# Reshaping a helical minibinder for a pentatricopeptide repeat protein

The starting design is a 63-residue minibinder that rests its second and third helices against a pentatricopeptide repeat-containing protein from rosids, possibly a single domain of it. All structures and binding effects described here are computed, not measured.

Target sequence: MIMLLGRNKKIDMAEELFSQVLEKGLKPDSRMCGEMIGVYLQVGMTEKAMEIYGSMKKWGCSPDKFTFTVLITNLERNGQHQQLLESLKQDCLDHVEFPDKFLKQLQQDKLPVQGDVDGSCCSKYYY

Starting binder: SEEELEKLFESFEKAVKDGSLTEEEAKKYLERFLKLPENSPDKEKAEKLAQRIFLYYLKVFLN

The two are predicted to dock like this:
Amino acid sequence: MIMLLGRNKKIDMAEELFSQVLEKGLKPDSRMCGEMIGVYLQVGMTEKAMEIYGSMKKWGCSPDKFTFTVLITNLERNGQHQQLLESLKQDCLDHVEFPDKFLKQLQQDKLPVQGDVDGSCCSKYYY
Amino acid sequence: SEEELEKLFESFEKAVKDGSLTEEEAKKYLERFLKLPENSPDKEKAEKLAQRIFLYYLKVFLN
Repeated sequence: MIMLLGRNKKIDMAEELFSQVLEKGLKPDSRMCGEMIGVYLQVGMTEKAMEIYGSMKKWGCSPDKFTFTVLITNLERNGQHQQLLESLKQDCLDHVEFPDKFLKQLQQDKLPVQGDVDGSCCSKYYY
Repeated sequence: SEEELEKLFESFEKAVKDGSLTEEEAKKYLERFLKLPENSPDKEKAEKLAQRIFLYYLKVFLN
């Protein structure tokens, strides 16, 4: 509870930093977008996460495995977004190599980043 | 301005390696980055630096 309130204030700063990158005329990459999506989903701001996802094409970056890992694993934990989850799994078919294998690996209910078990928590979704 | 980008990147990476980078110091690095001229001669390097500062901030200060 208390950590979520402190994270909301730091999320505002992360939003500002992301926004300033765009204002500088710089292109965020798929990793920046995926990390910002993950930040929003962890605090339940699904609408803002989907705004980032929906804007990736106009920014010149394409969703990748990291993006879909973040979206799918977090939305599966939250059972309120089943239609969105199905839509994202369909989108994944067009963006990820070997999407059936990828989606099967996610359904194991474990983090796909196995090499970071001993690392920091900020490395959960590395690629 | 390419030299300014390179110096800023090197300073940031050293501070991260030293392990003493506070949230306030990380904000100062981003502020220095944002004050660089918008017409960077190496836009890809500028984009990589922005990515590195942003990802570090998330890793360290949203834990």

On the binder's helix 2, K27, L30 and L34 lie against target M13, L17 and Q20, respectively. On helix 3, K43 and E47 hydrogen-bond to the backbone of a target loop, at G25 and K27, while Q51 meets target D29 and M32. Binder F54 sits among target L17, F18, M32 and M36, and binder L55, Y57, L58 and L62 cover the neighboring helical surface.

Each mutant is built on the running best and compared with it. All substitutions are in the binder.

## 1. L58Y + K59V

Engineered into the starting design, L58Y + K59V is predicted to loosen binding. Binder L58 lies against target E35 and V39, while K59 has no steady partner. The mutant cannot be placed reliably on the target. Tyrosine may be too bulky for the leucine's space, or valine may weaken helix 3. Neither is kept.

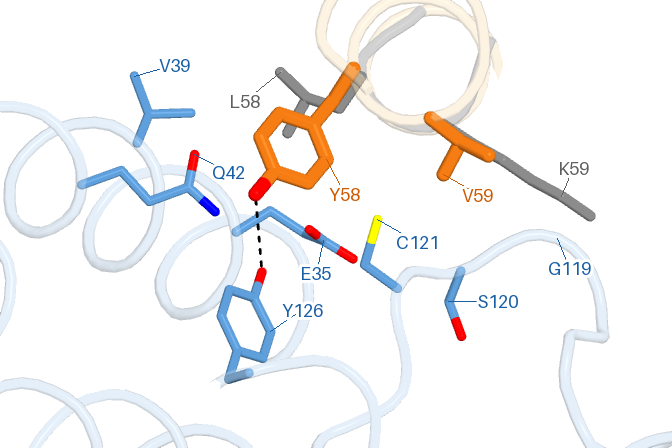
L58Y + K59V near target E35 and V39, with old side chains gray, new ones orange and target residues blue. Each close-up shows one of several predicted models, with close polar atoms joined by dashes; the text counts only contacts that most of the models share.

## 2. F33I + E47S

As for F33I + E47S, the binder is expected to bind better. Position 33 only grazes target L26 with either side chain. Binder S47 keeps the glutamate's hydrogen bond to the backbone of target K27 and now leans on that residue instead of L26. Binder L34 also gains target K24, and Q51 gains target P28. Smaller side chains may let the loop settle closer. Both substitutions enter the running best.

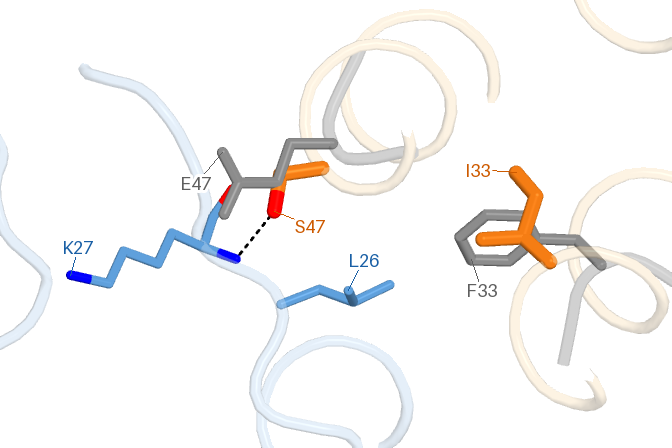
F33I + E47S beside target L26 and K27.

## 3. Q51G + L58P

For this binder, Q51G + L58P greatly hinders predicted binding. Binder Q51 hydrogen-bonds to the backbone of target K27 and touches P28, D29 and M32, while binder L58 meets target E35. The mutant has no dependable docked structure. Glycine is flexible and proline interrupts backbone hydrogen bonding, so helix 3 itself probably suffers. Both are dropped.

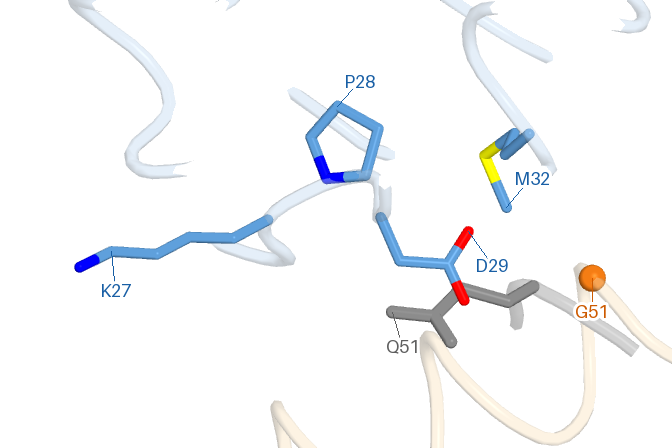
Q51G with target K27, P28, D29 and M32.

## 4. L34K + F54M

When it comes to L34K + F54M, modelled binding gets much worse, and the binder's position becomes uncertain. Binder L34 covers target Q20, V21 and K24, so a lysine there could bring like charges together. Methionine at 54 lacks the broad ring that spans target L17, F18, M32 and M36. Either could be responsible, and neither stays.

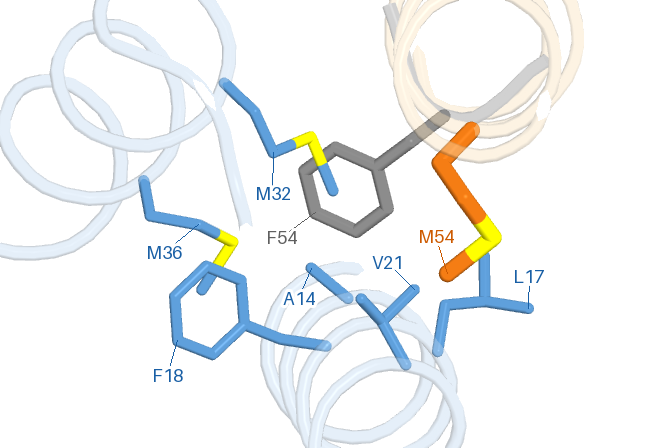
F54M among target L17, F18, M32 and M36.

## 5. I33Q + F61W

Introducing I33Q + F61W is predicted to weaken binding sharply, leaving no trustworthy arrangement of the complex. Binder I33 only brushes target L26, and F61 bonds to target K10 through its backbone. These contacts do little to explain the loss, which might instead come from disturbing the binder's own fold. The pair is discarded.

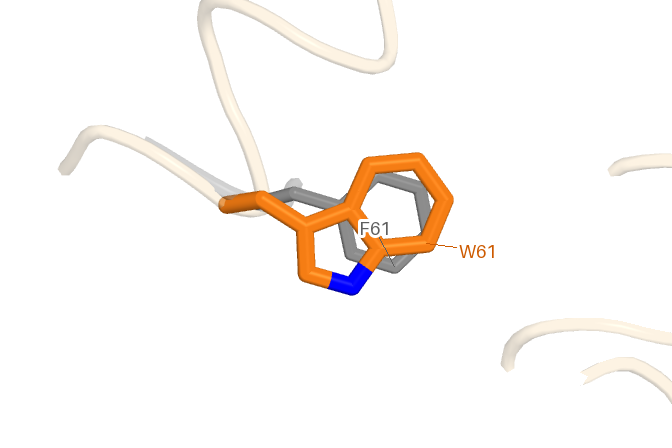
F61W, with no target residue close enough to be drawn.

## 6. K7R + Q51F

With K7R + Q51F, the binder ends up with about the same predicted affinity. Position 7, on helix 1, has no lasting target contact in either form. Binder F51 gives up the hydrogen bond to target K27 but spreads onto F18, V21 and L26, still touching P28 and M32. Added nonpolar contact plausibly offsets the lost bond. The running best is unchanged.

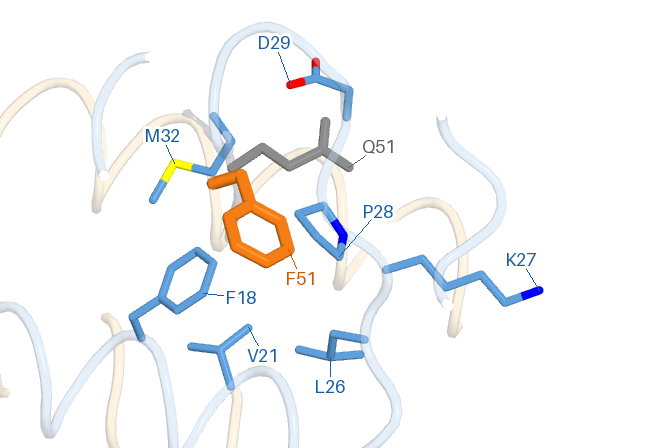
Q51F with target F18, V21, M32 and the loop from L26 to D29.

## 7. F54L + F61E

In the model, F54L + F61E hinders binding, and no reliable binding mode emerges. Leucine offers less surface than binder F54 to the hydrophobic patch around target L17 and M36. Binder F61, whose backbone bonds to target K10, trades its ring for a charge. This mutant cannot separate the two effects, and it is set aside.

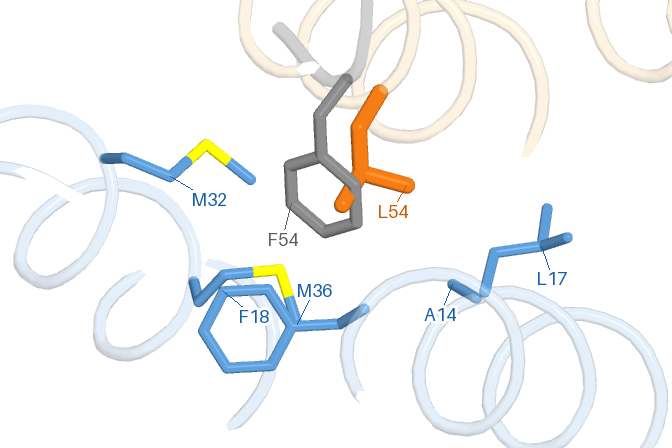
F54L facing target A14, L17, F18, M32 and M36.

## 8. K27E + K43Y

Turning to K27E + K43Y, computed binding gets worse. Binder K27 rests on target M13, which the glutamate scarcely reaches. Binder Y43 settles against target L26, where the lysine only skimmed the loop. The weaker M13 contact, or a new negative charge in the vicinity of target E16, may outweigh that gain. Neither substitution is retained.

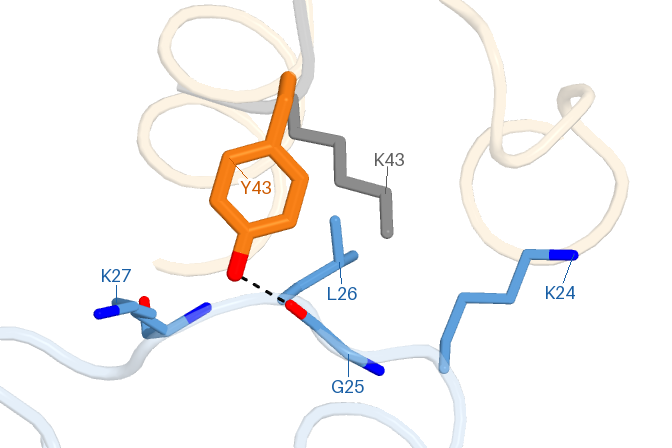
K43Y beside target K24, G25, L26 and K27.

## 9. S47N

Built into the running best, S47N loosens predicted binding. Binder N47 still hydrogen-bonds to the backbone of target K27 and even adds contact with L26, but binder Q51 loses target P28. That contact first appeared in the mutant that brought in serine, suggesting that a larger residue at 47 holds the loop slightly away. Serine stays.

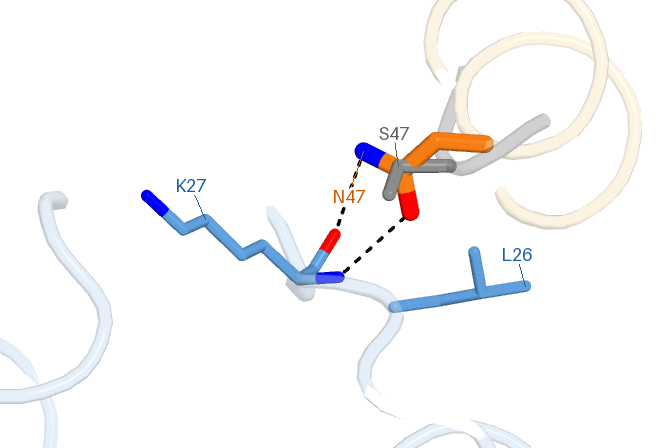
S47N against target L26 and K27.

## 10. F54L

As for F54L alone, the binder is expected to bind worse. Binder L54 still touches target L17, F18 and M32 but falls short of M36. New contacts from binder K43 and S47 to target L26 do not compensate. With the substitution isolated, the likely lesson is that hydrophobicity is not enough here: the patch needs the ring's reach. Phenylalanine remains.

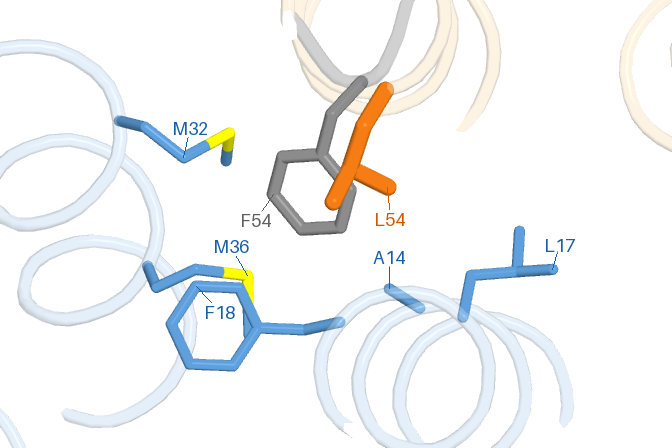
F54L with target L17, F18, M32 and M36.

## 11. P37A + K43R

For this binder, P37A + K43R is predicted to help binding. Binder A37 touches target L26, where proline had no steady contact, and binder A46 joins it. Binder R43 hydrogen-bonds to the backbone of target K24, a residue the lysine only grazed. Arginine's long reach and alanine's freer backbone may both suit this edge of the loop. Both are carried forward.

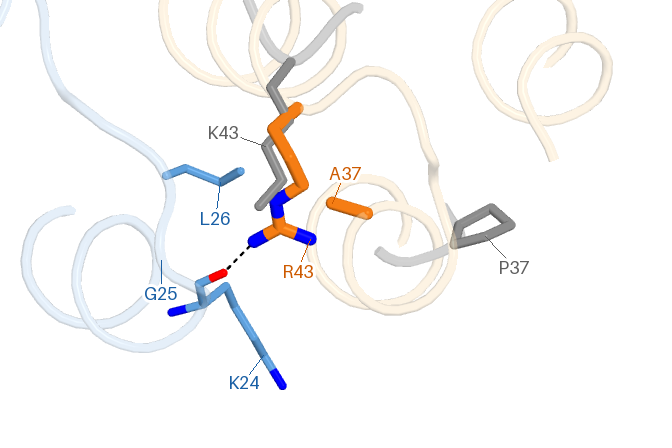
P37A + K43R around target K24, G25 and L26.

## 12. E38V

When it comes to E38V, predicted binding stays about where it was. Binder E38 forms a salt bridge with target K24, whereas valine hardly meets it. Elsewhere, binder Y57 gains contact with target M13. The bridge may be worth little, as is common where water competes for the charges. The running best keeps glutamate.

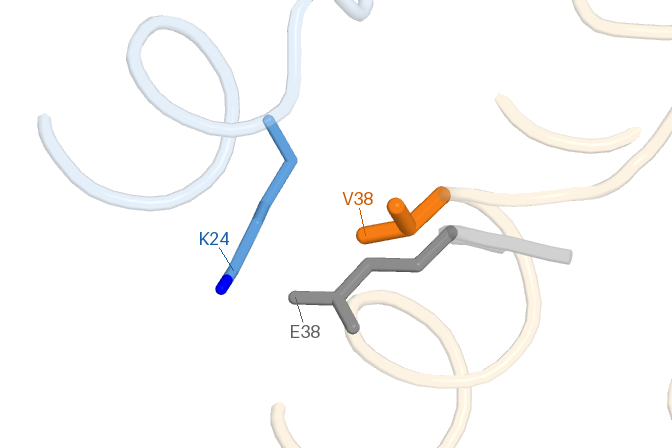
E38V next to target K24.

## 13. A50D + N63V

Adding A50D + N63V severely loosens modelled binding, and the binder finds no convincing placement. Binder A50 sits just within reach of target V21 and L26, and the terminal N63 lightly touches target R7. Forcing a carboxylate against nonpolar side chains seems the likelier problem, though the two changes are not tested apart. Both are rejected.

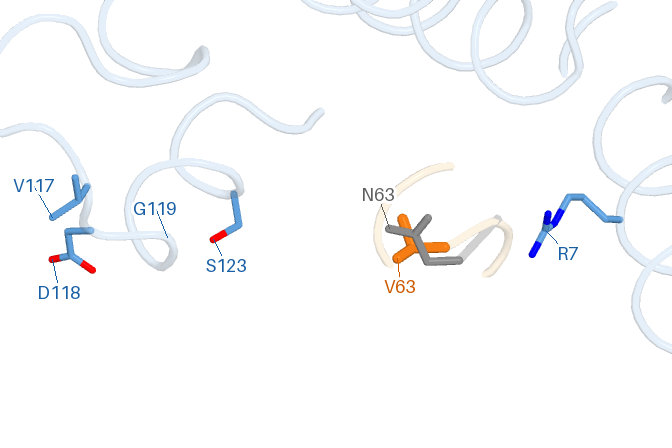
N63V near target R7, V117, D118, G119 and S123.

## 14. R43L + S47I

With R43L + S47I, the binder is expected to bind far worse, and its docking is unresolved. Binder R43 and S47 hydrogen-bond to the backbone of target K24 and K27, respectively. Neither replacement side chain can make such a bond, and branched isoleucine may also crowd the loop. Arginine and serine stay.

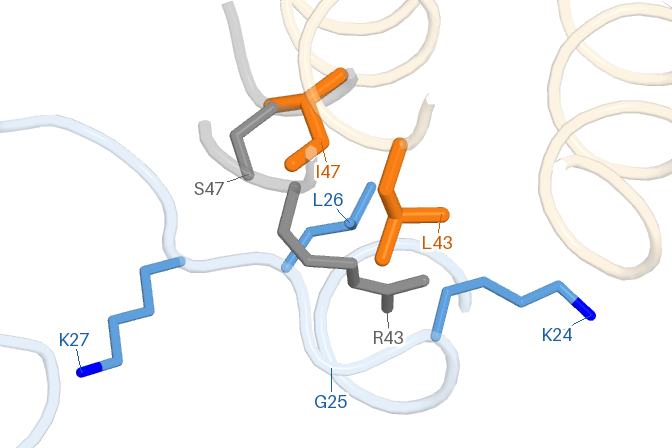
R43L + S47I along the target stretch from K24 to K27.

## 15. Q51D + L55Y

Here Q51D + L55Y strongly hinders computed binding. Binder D51 loses glutamine's hydrogen bond and packing, and puts a negative charge close to target D29. Binder Y55 keeps target R31 and E35 but loses M32, and binder F61 no longer bonds to target K10. Since the phenylalanine mutant at 51 coped without the hydrogen bond, repulsion and lost packing are the more plausible causes. Neither change is adopted.

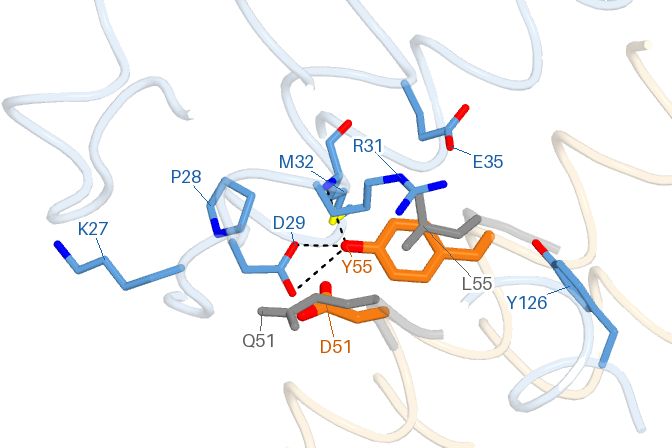
Q51D + L55Y near target D29, R31, M32 and E35.

## 16. L34A + F54L

In the case of L34A + F54L, predicted binding gets much worse, with no settled structure for the complex. Alanine removes most of the binder side chain that covers target Q20, V21 and K24. F54L alone cost less in an earlier running best, so shrinking binder L34 probably adds damage of its own. The pair is dropped.

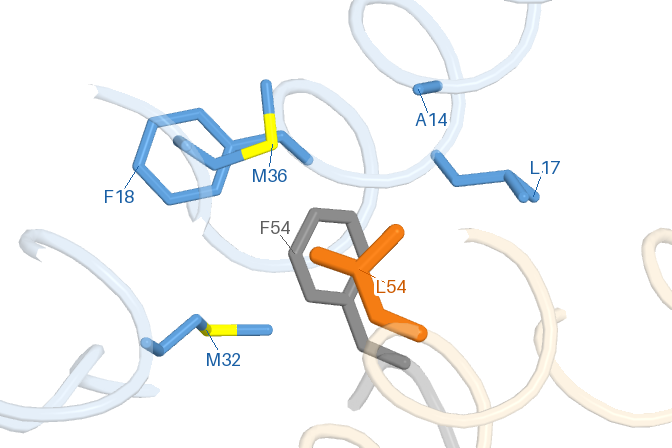
F54L beside target A14, L17, F18, M32 and M36.

## 17. Y56M

Engineered into the running best, Y56M is predicted to tighten binding. Neither side chain makes steady contact with the target, so the effect appears indirect. Binder E23, S47 and A50 gain target K10, K27 and V21, respectively, while binder L34 loses V21, and A37 and A46 lose L26. The helices may sit a little differently, but the contacts give no clear cause. M56 is kept.

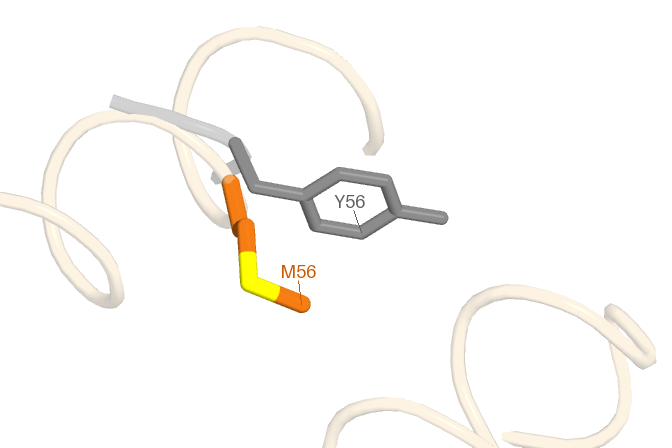
Y56M, with no target residue near enough to be shown.

## 18. E23I + L30M

As for E23I + L30M, the binder ends up with better predicted binding. Binder I23 keeps the glutamate's contact with target K10 and extends to M13, while M30 takes over leucine's place on target L17. Binder K27 gains a salt bridge to target E16, and L34 regains target V21. Improved nonpolar packing and the bridge may outweigh binder E31 now lying near the like-charged target E16. Both substitutions are kept.

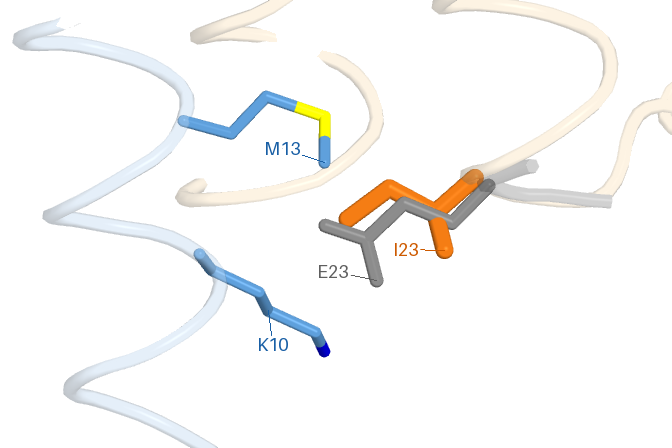
E23I against target K10 and M13.

## What this target wants from a binder

The best design overall carries E23I + L30M + F33I + P37A + K43R + E47S + Y56M. It is predicted to bind far better than the start, with a confidently modelled interface.

Final binder: SEEELEKLFESFEKAVKDGSLTIEEAKKYMERILKLAENSPDREKASKLAQRIFLMYLKVFLN

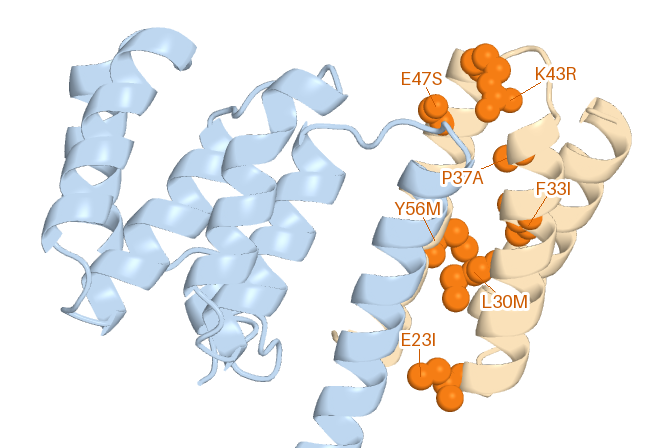
The final complex, with the target pale blue, the binder pale orange and side chains that differ from the start as orange spheres.

The predictions favor a hydrophobic center. Binder F54 supplies a ring that reaches across target A14, L17, F18, M32 and M36, and every mutant replacing it fares worse. Binder L34 covers target V21 and K24, and binder Y57, L58 and L62 extend the interface toward target K10, M13 and V39. On helix 2, the preferred combination is nonpolar I23 and M30, with binder K27 near target E16.

At the target loop, the models favor a small hydrogen-bonding serine at binder position 47, alanines at 37 and 50, and glutamine at 51, where phenylalanine also appears tolerated. Binder R43 arrives in an improved mutant, though its hydrogen bond is not a steady feature of the final complex. The salt bridge from binder E38 seems dispensable, while M56 helps without steady target contact.

The predictions argue against leucine at binder position 54 and asparagine at 47. On the evidence of paired substitutions only, they also discourage acids at 27, 50 and 51, a charged or tiny residue at 34, and glycine or proline within helix 3.